# Reshaping a minibinder for L-fucose mutarotase

The target is L-fucose mutarotase from Actinomycetes: MLLGIDPLLTGELLSALDAMGHSDGICVADAHFPAARLGRRVLDLPGAGTPAVVRAVRSVLPLDDTDPLDLMQPADDGRLPVQDELVTAARLDPAEARMVERHAFYDLAARCFVVVRTGETRTYGNAIVRKGVVPAAREGA

The starting minibinder is: HLSEEEKKAILRGYSAIANVLHPLMSQAKREAKRGSEEAKELAEIYFNMLREVYAGMKETKAQ

Here is the predicted structure of the unmutated complex.
């Protein structure tokens, strides 16, 4: 555990987030998601829910300004309560989250740099968060 | 106030609208990054329309 760092940000997770390039995705997967089949790199956080993991990731990761957050489109609802929590955890406006059809979501997750397998039991509790560009630190001089 | 079936029908309608608007907003954002001021304005319009859609969804769920 490190001062100023969310406890969910393990050394392995921090290493993955740092290694991600611009527009690379991290899939934060619920317990129903086929992470072992789809993920290029899979990290386990079985004691956490997906909103808590997204919140932790967001505390250190700049977000892409075109498609920062993808959520899996539910079969017969607009947006589920767990998905509202995911948007809030990402500190985004609801309009900034893209709803993605389930099979297309699987394809996107397969391209993510890393998949975090969580203990989230609510269905459609998955998110893909995309890394943005860290702004230049200096202006003039 | 609304039946569960009425809520589902309204939410499906909002979802259909969002699914049309989001690709348009994403495309406009990409064109704006290429320097189009017109696309920048369109991206803002689509964003505001999507905000109203999601506000409507939230209000419908609260009925």
């Amino acid at each position: 555990m490190l001062l100023g760092i969310d406890p969910l940000l393990t050394g392995e997770l921090l290493s993955a987030l740092d290694a991600m390039g611009h527009s690379d995705g991290i899939c934060v997967a619920d317990a129903h998601f086929p992470a072992a089949r789809l993920g290029r790199r899979v990290l386990d956080l079985p004691g956490a829910g997906t909103p808590a993991v997204v919140r932790a990731v967001r505390s250190v990761l700049p977000l892409d300004d075109t498609d920062p957050l993808d959520l899996m489109q539910p079969a017969d609802d607009g947006r589920l309560p767990v998905q509202d929590e995911l948007v809030t955890a990402a500190r985004l406006d609801p309009a900034e989250a893209r709803m993605v059809e389930r099979h297309a979501f699987y394809d996107l997750a397969a391209r993510c740099f890393v998949v975090v397998r969580t203990g989230e039991t609510r269905t459609y509790g998955n998110a893909i968060v995309r890394k943005g560009v860290v702004p230049a630190a200096r202006e003039g001089a | 106030h609304l039946s569960e079936e009425e809520k589902k029908a309204i939410l499906r309608g909002y979802s259909a609208i969002a699914n049309v608007l989001h690709p348009l907003m994403s495309q406009a954002k990409r064109e704006a990054k290429r320097g189009s001021e017109e696309a920048k304005e369109l991206a803002e319009i689509y964003f505001n329309m999507l905000r109203e859609v999601y506000a409507g969804m939230k209000e419908t769920k609260a009925q």

Nothing here rests on binding measurements; every structure and every outcome is a prediction.

## 1. F47Y and R51N

What happens if the binder's second helix takes F47Y and R51N together? Predicted binding stays about level, so the starting design remains the reference, the best design so far. Y47 keeps the old ring's contacts with target D93, A95 and E96 and adds a hydrogen bond to D93. N51 trades a salt bridge with D93 for a hydrogen bond to the A95 backbone. Gains and losses may cancel.

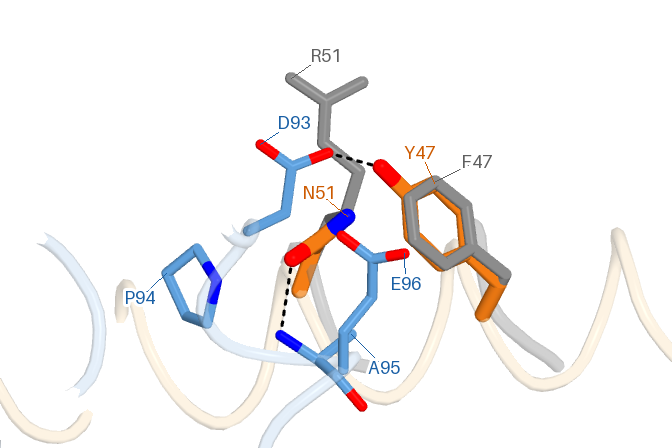
F47Y and R51N beside target D93, P94, A95 and E96, with old side chains gray, new ones orange and target residues blue. These views use one predicted model apiece and draw its polar contacts as dashes; a bond that most other predictions lack is treated as absent in the text.

## 2. N19D and F47Y

Does F47Y fare differently alongside N19D, in the binder's first helix? This pair is predicted to weaken binding greatly. N19 only grazes target Q73 and M99, whereas D19 forms a salt bridge with target R91. Y47 now lies against target P94, and binder K33 loses its salt bridge to target D65. The new charge may pull the binder into a poorer position, though the trial does not isolate it.

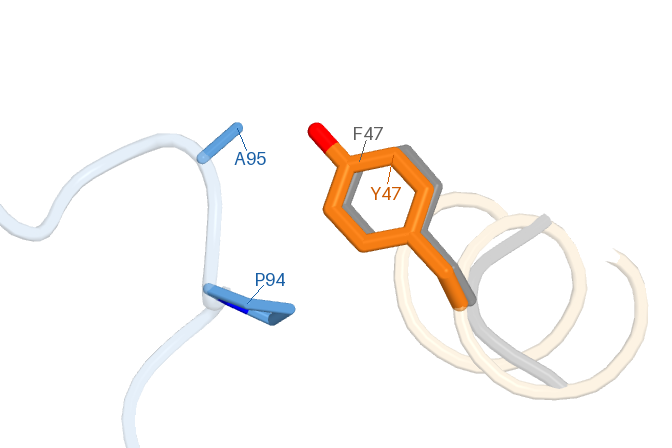
F47Y near target P94 and A95, with the old binder laid onto the new pose.

## 3. N19F

What about N19F alone? A large weakening of binding is predicted. With phenylalanine replacing the small amide near target Q73 and M99, the binder cannot be placed reliably, so there are no new contacts to interpret. Perhaps a rigid ring is hard to accommodate here.

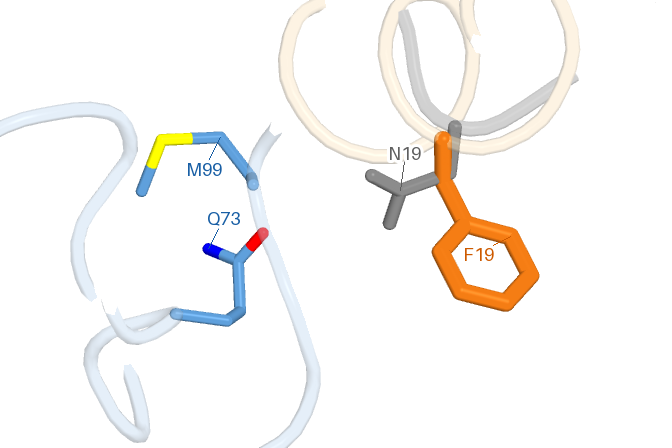
N19F near target Q73 and M99, with the variant laid onto the earlier design's pose.

## 4. M25H and Y54D

How does the binder respond to M25H in its first helix and Y54D in its second? The mutations are predicted to weaken binding severely, and no trustworthy pose emerges. M25 only brushes target A95, but Y54 hydrogen-bonds to target R79 and rests against R79, P94 and A95. Losing that broad ring is the likelier cause, although H25 may contribute.

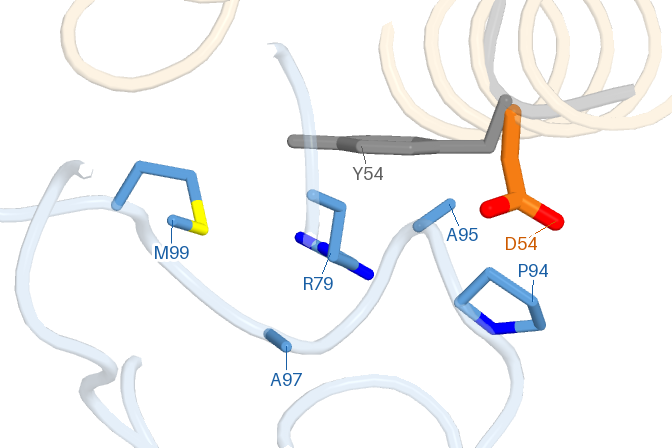
Y54D near target R79, P94 and A95, with the variant laid onto the earlier design's pose.

## 5. F47K

What does swapping a ring for a positive charge, F47K, do? It is predicted to strengthen binding, and this design becomes the reference. Lysine gives up the contact with target A95 but still lies along D93 and E96, and it forms a salt bridge with E96. A long chain with a positive tip plausibly suits this acidic patch. Elsewhere, binder L11 meets target D77, and binder R12 gains a salt bridge to target D76.

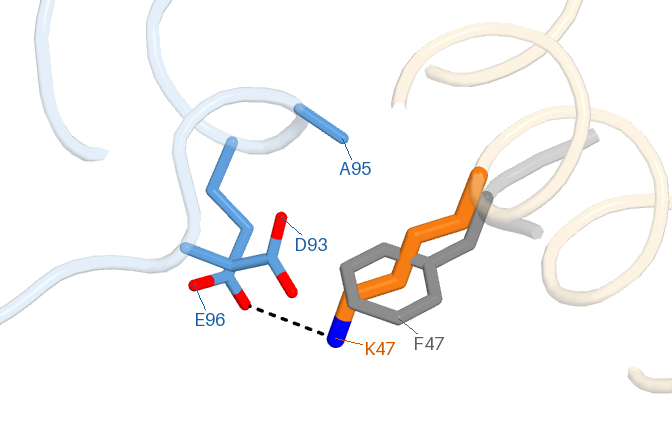
F47K beside target D93, A95 and E96.

## 6. H22Q

Can glutamine stand in for the first helix's histidine, as H22Q? Here it is predicted to weaken binding sharply. H22 leans on target R98 and hydrogen-bonds to the A97 backbone; Q22 keeps only the R98 contact. Binder S15 picks up target D77 and G78, but the new contacts of binder L11 and R12 vanish, suggesting that the helix settles differently.

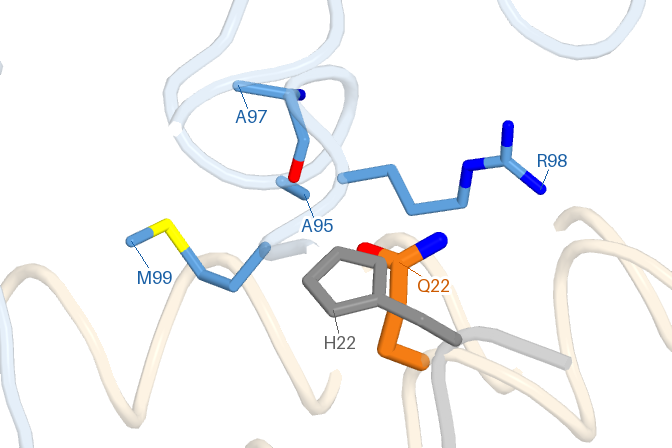
H22Q with target A95, A97, R98 and M99.

## 7. K8M and K47L

What if two binder lysines turn hydrophobic, through K8M and K47L? Binding is predicted to weaken greatly. In the first helix, M8 makes fuller contact with target D76 and D77 than K8 does, but offers these acids no opposite charge. L47 touches target A95 in place of D93 and E96, forfeiting the salt bridge. Removing positive charge from an acidic interface probably costs more than the packing returns.

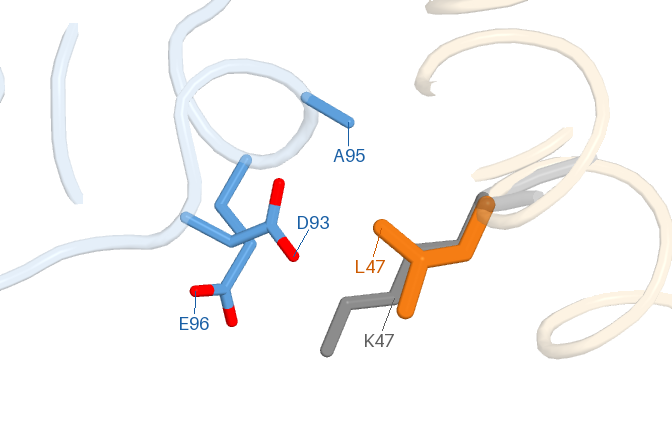
K47L near target D93, A95 and E96.

## 8. H22F and K61A

Where do H22F and K61A, the latter near the binder's C-terminus, take us? Together they are predicted to weaken binding. F22 spreads across target E96, A97 and R98, but its ring cannot make histidine's hydrogen bond to A97. A61 loses lysine's bond to the target R79 backbone and finds no lasting partner. Either loss could matter, despite a new salt bridge from binder K29 to target E96.

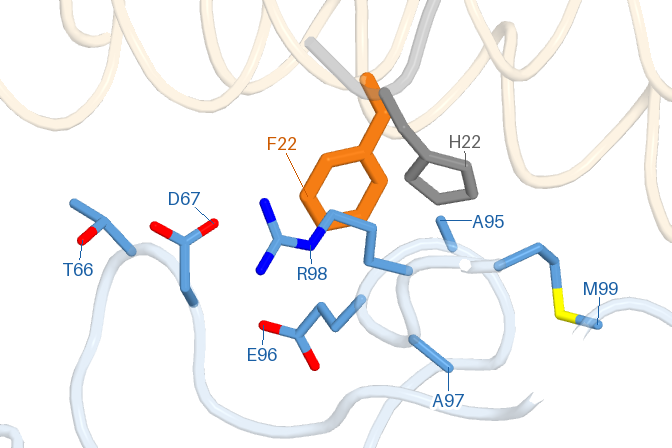
H22F among target residues including E96, A97 and R98.

## 9. M57Q and K61Q

Suppose the end of the second helix receives two amides, M57Q and K61Q: what follows? The pair is predicted to strengthen binding and joins F47K in the reference. Q57 stays against target G78 and adds a hydrogen bond to the R79 backbone, while Q61 bonds to the backbone of both D77 and R79. Amides appear well matched to this loop's exposed main chain. Binder K58 also engages the R79 backbone and forms a salt bridge with target D84.

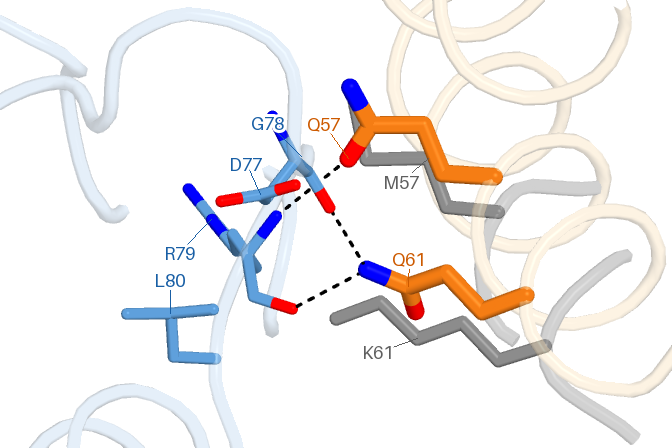
M57Q and K61Q along target D77, G78, R79 and L80.

## 10. R12K and K58R

Are the binder's basic residues interchangeable, as in R12K and K58R? The exchange is predicted to weaken binding, despite preserving charge. K12 loses arginine's salt bridge to target D76, perhaps for lack of reach. R58 keeps the bridge to target D84 but drops the bond to the R79 backbone. Binder Q57 and Q61 also lose backbone bonds, to target R79 and D77 respectively, so the cost may be spread along the loop.

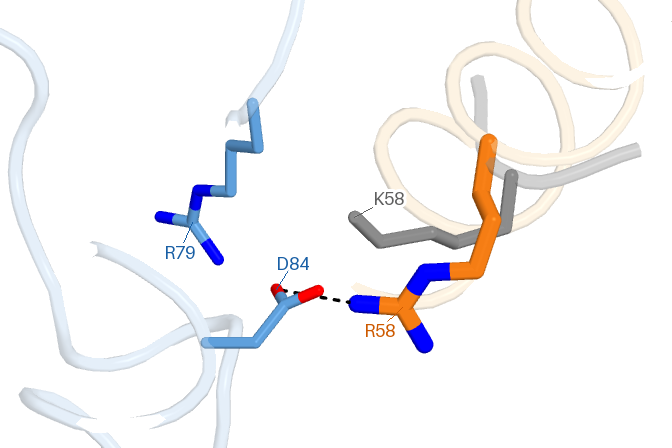
K58R with target R79 and D84.

## 11. H22Q

How does H22Q behave now that the binder carries Q57 and Q61? This time predicted binding is essentially unchanged, and the reference keeps H22. Glutamine again loses the bond to target A97 and stays against R98, but now it also touches M99 and hydrogen-bonds to its backbone. That substitute bond may explain the difference from trial 6. A mutation's effect can depend on the rest of the binder.

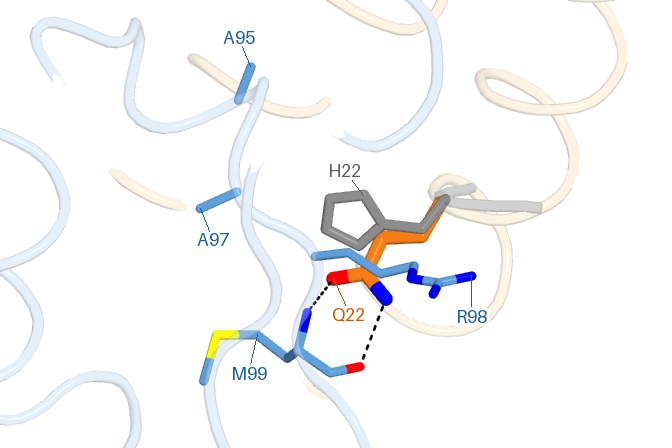
H22Q beside target A97, R98 and M99.

## 12. K8T and Q57E

What comes of making the binder more negative with K8T and Q57E? The prediction shows little difference in binding, and neither mutation is kept. The short T8 nearly lets go of target D76. E57, however, preserves glutamine's contact with target G78 and a hydrogen bond to the R79 backbone. Both side chains can accept a hydrogen bond, which may matter more here than charge.

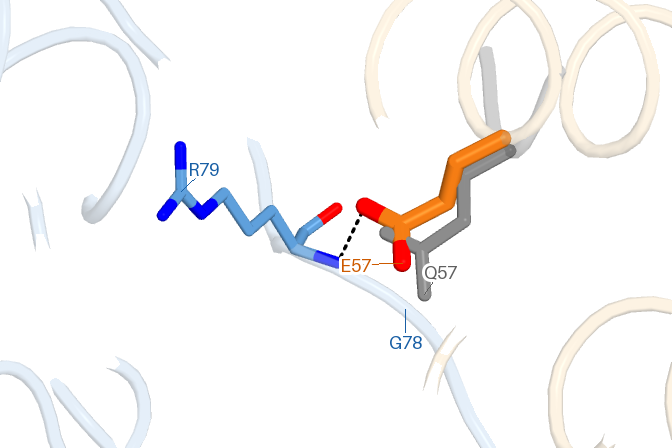
Q57E next to target G78 and R79.

## 13. R12Q and N19M

And if the first helix takes R12Q with N19M? Binding is predicted to hold roughly steady, leaving the reference in place. Q12 loses the salt bridge to target D76, while M19 settles against target Q73, M99, V100 and E101. The added packing may offset the lost charge pair. Methionine is neutral and flexible, which could be why it is tolerated where aspartate and phenylalanine appear in much poorer designs.

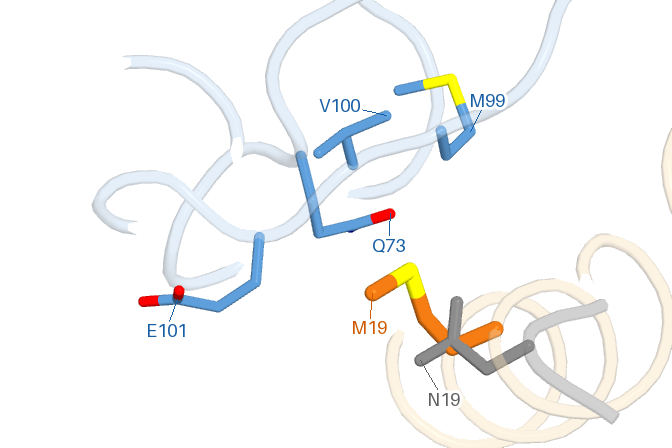
N19M with target Q73, M99, V100 and E101.

## 14. Y54E

What would an acid at binder position 54, Y54E, do on its own? It is predicted to weaken binding drastically. Glutamate forms a salt bridge with target R79 and still touches P94, but it loses tyrosine's contacts with A95 and M99 and sits near the like charge of target D84. Taken with trial 4, this suggests that the site favors a broad ring over an acid, even one that finds a partner.

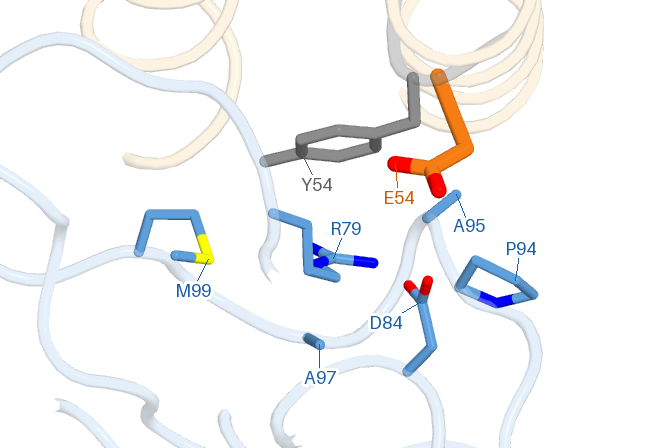
Y54E among target R79, D84, P94, A95 and M99.

## 15. S15N and M25F

Do two larger side chains on the first helix, S15N and M25F, change matters? They are predicted to strengthen binding, and both enter the reference. S15 scarcely reaches target Q73, whereas N15 hydrogen-bonds to the target D77 backbone. F25 replaces methionine's glancing contact with target A95 by lying against E96. Both positions thus become more engaged, although their contributions cannot be separated. Meanwhile, binder Q61 shifts its D77 bond from backbone to side chain.

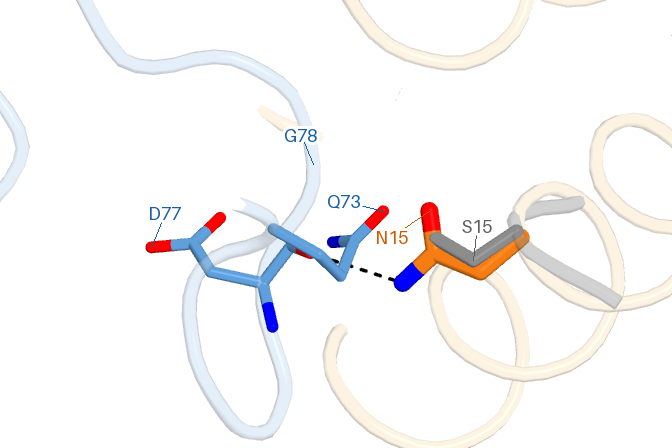
S15N near target Q73, D77 and G78.

## 16. N15S and Q61K

What happens when N15S and Q61K restore two of the binder's starting residues? The reversal is predicted to weaken binding, so the reference stands. S15 loses the bond to the target D77 backbone. K61 bonds to the backbone of D77 and R79 but not to the D77 side chain, and binder K58 loses its salt bridge with target D84. This supports amides along the loop without showing which matters more.

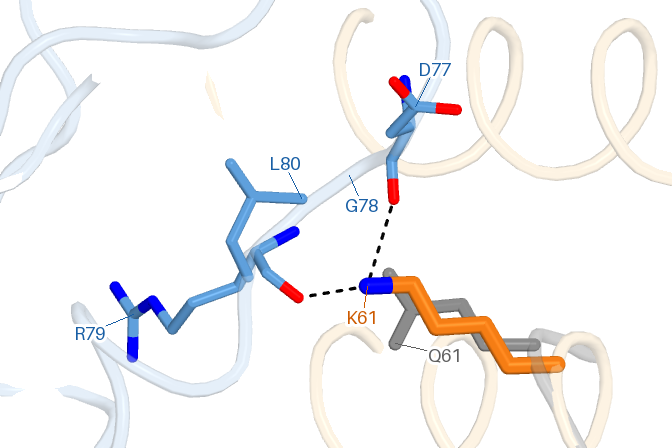
Q61K beside target D77, G78, R79 and L80.

## What this target wants from a binder

The best design comes from trial 15. It carries S15N, M25F, F47K, M57Q and K61Q, is predicted to bind far more strongly than the start, and has a confidently modelled interface.

Its sequence is: HLSEEEKKAILRGYNAIANVLHPLFSQAKREAKRGSEEAKELAEIYKNMLREVYAGQKETQAQ

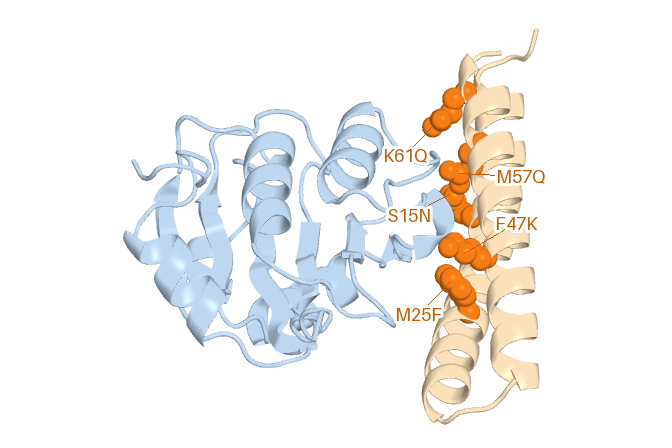
The whole final complex, with the target pale blue, the binder pale orange and side chains that differ from the start as orange spheres.

The predictions favor long, positive side chains facing the target's acids: binder K47 at E96, R51 at D93, R12 at D76 and K58 at D84. Of these, only K47 has its benefit isolated by a single mutation, and R12 and R51 can each be replaced in variants that gain other contacts.

Along the target loop from D77 to R79, they favor hydrogen-bonding side chains, with amides at binder positions 15, 57 and 61 and glutamate tolerated at 57. For packing, they favor binder Y54 against target R79, P94, A95 and M99, and possibly binder F25 against target E96. Histidine is the safest choice tried at binder position 22, where a hydrogen bond to the target backbone seems to matter.

The predictions disfavor an acid at binder position 54 and phenylalanine at 19. On the less certain evidence of paired mutations, they also argue against aspartate at 19, hydrophobic replacements for K8 and K47, and side chains that cannot hydrogen-bond at 22 and 61.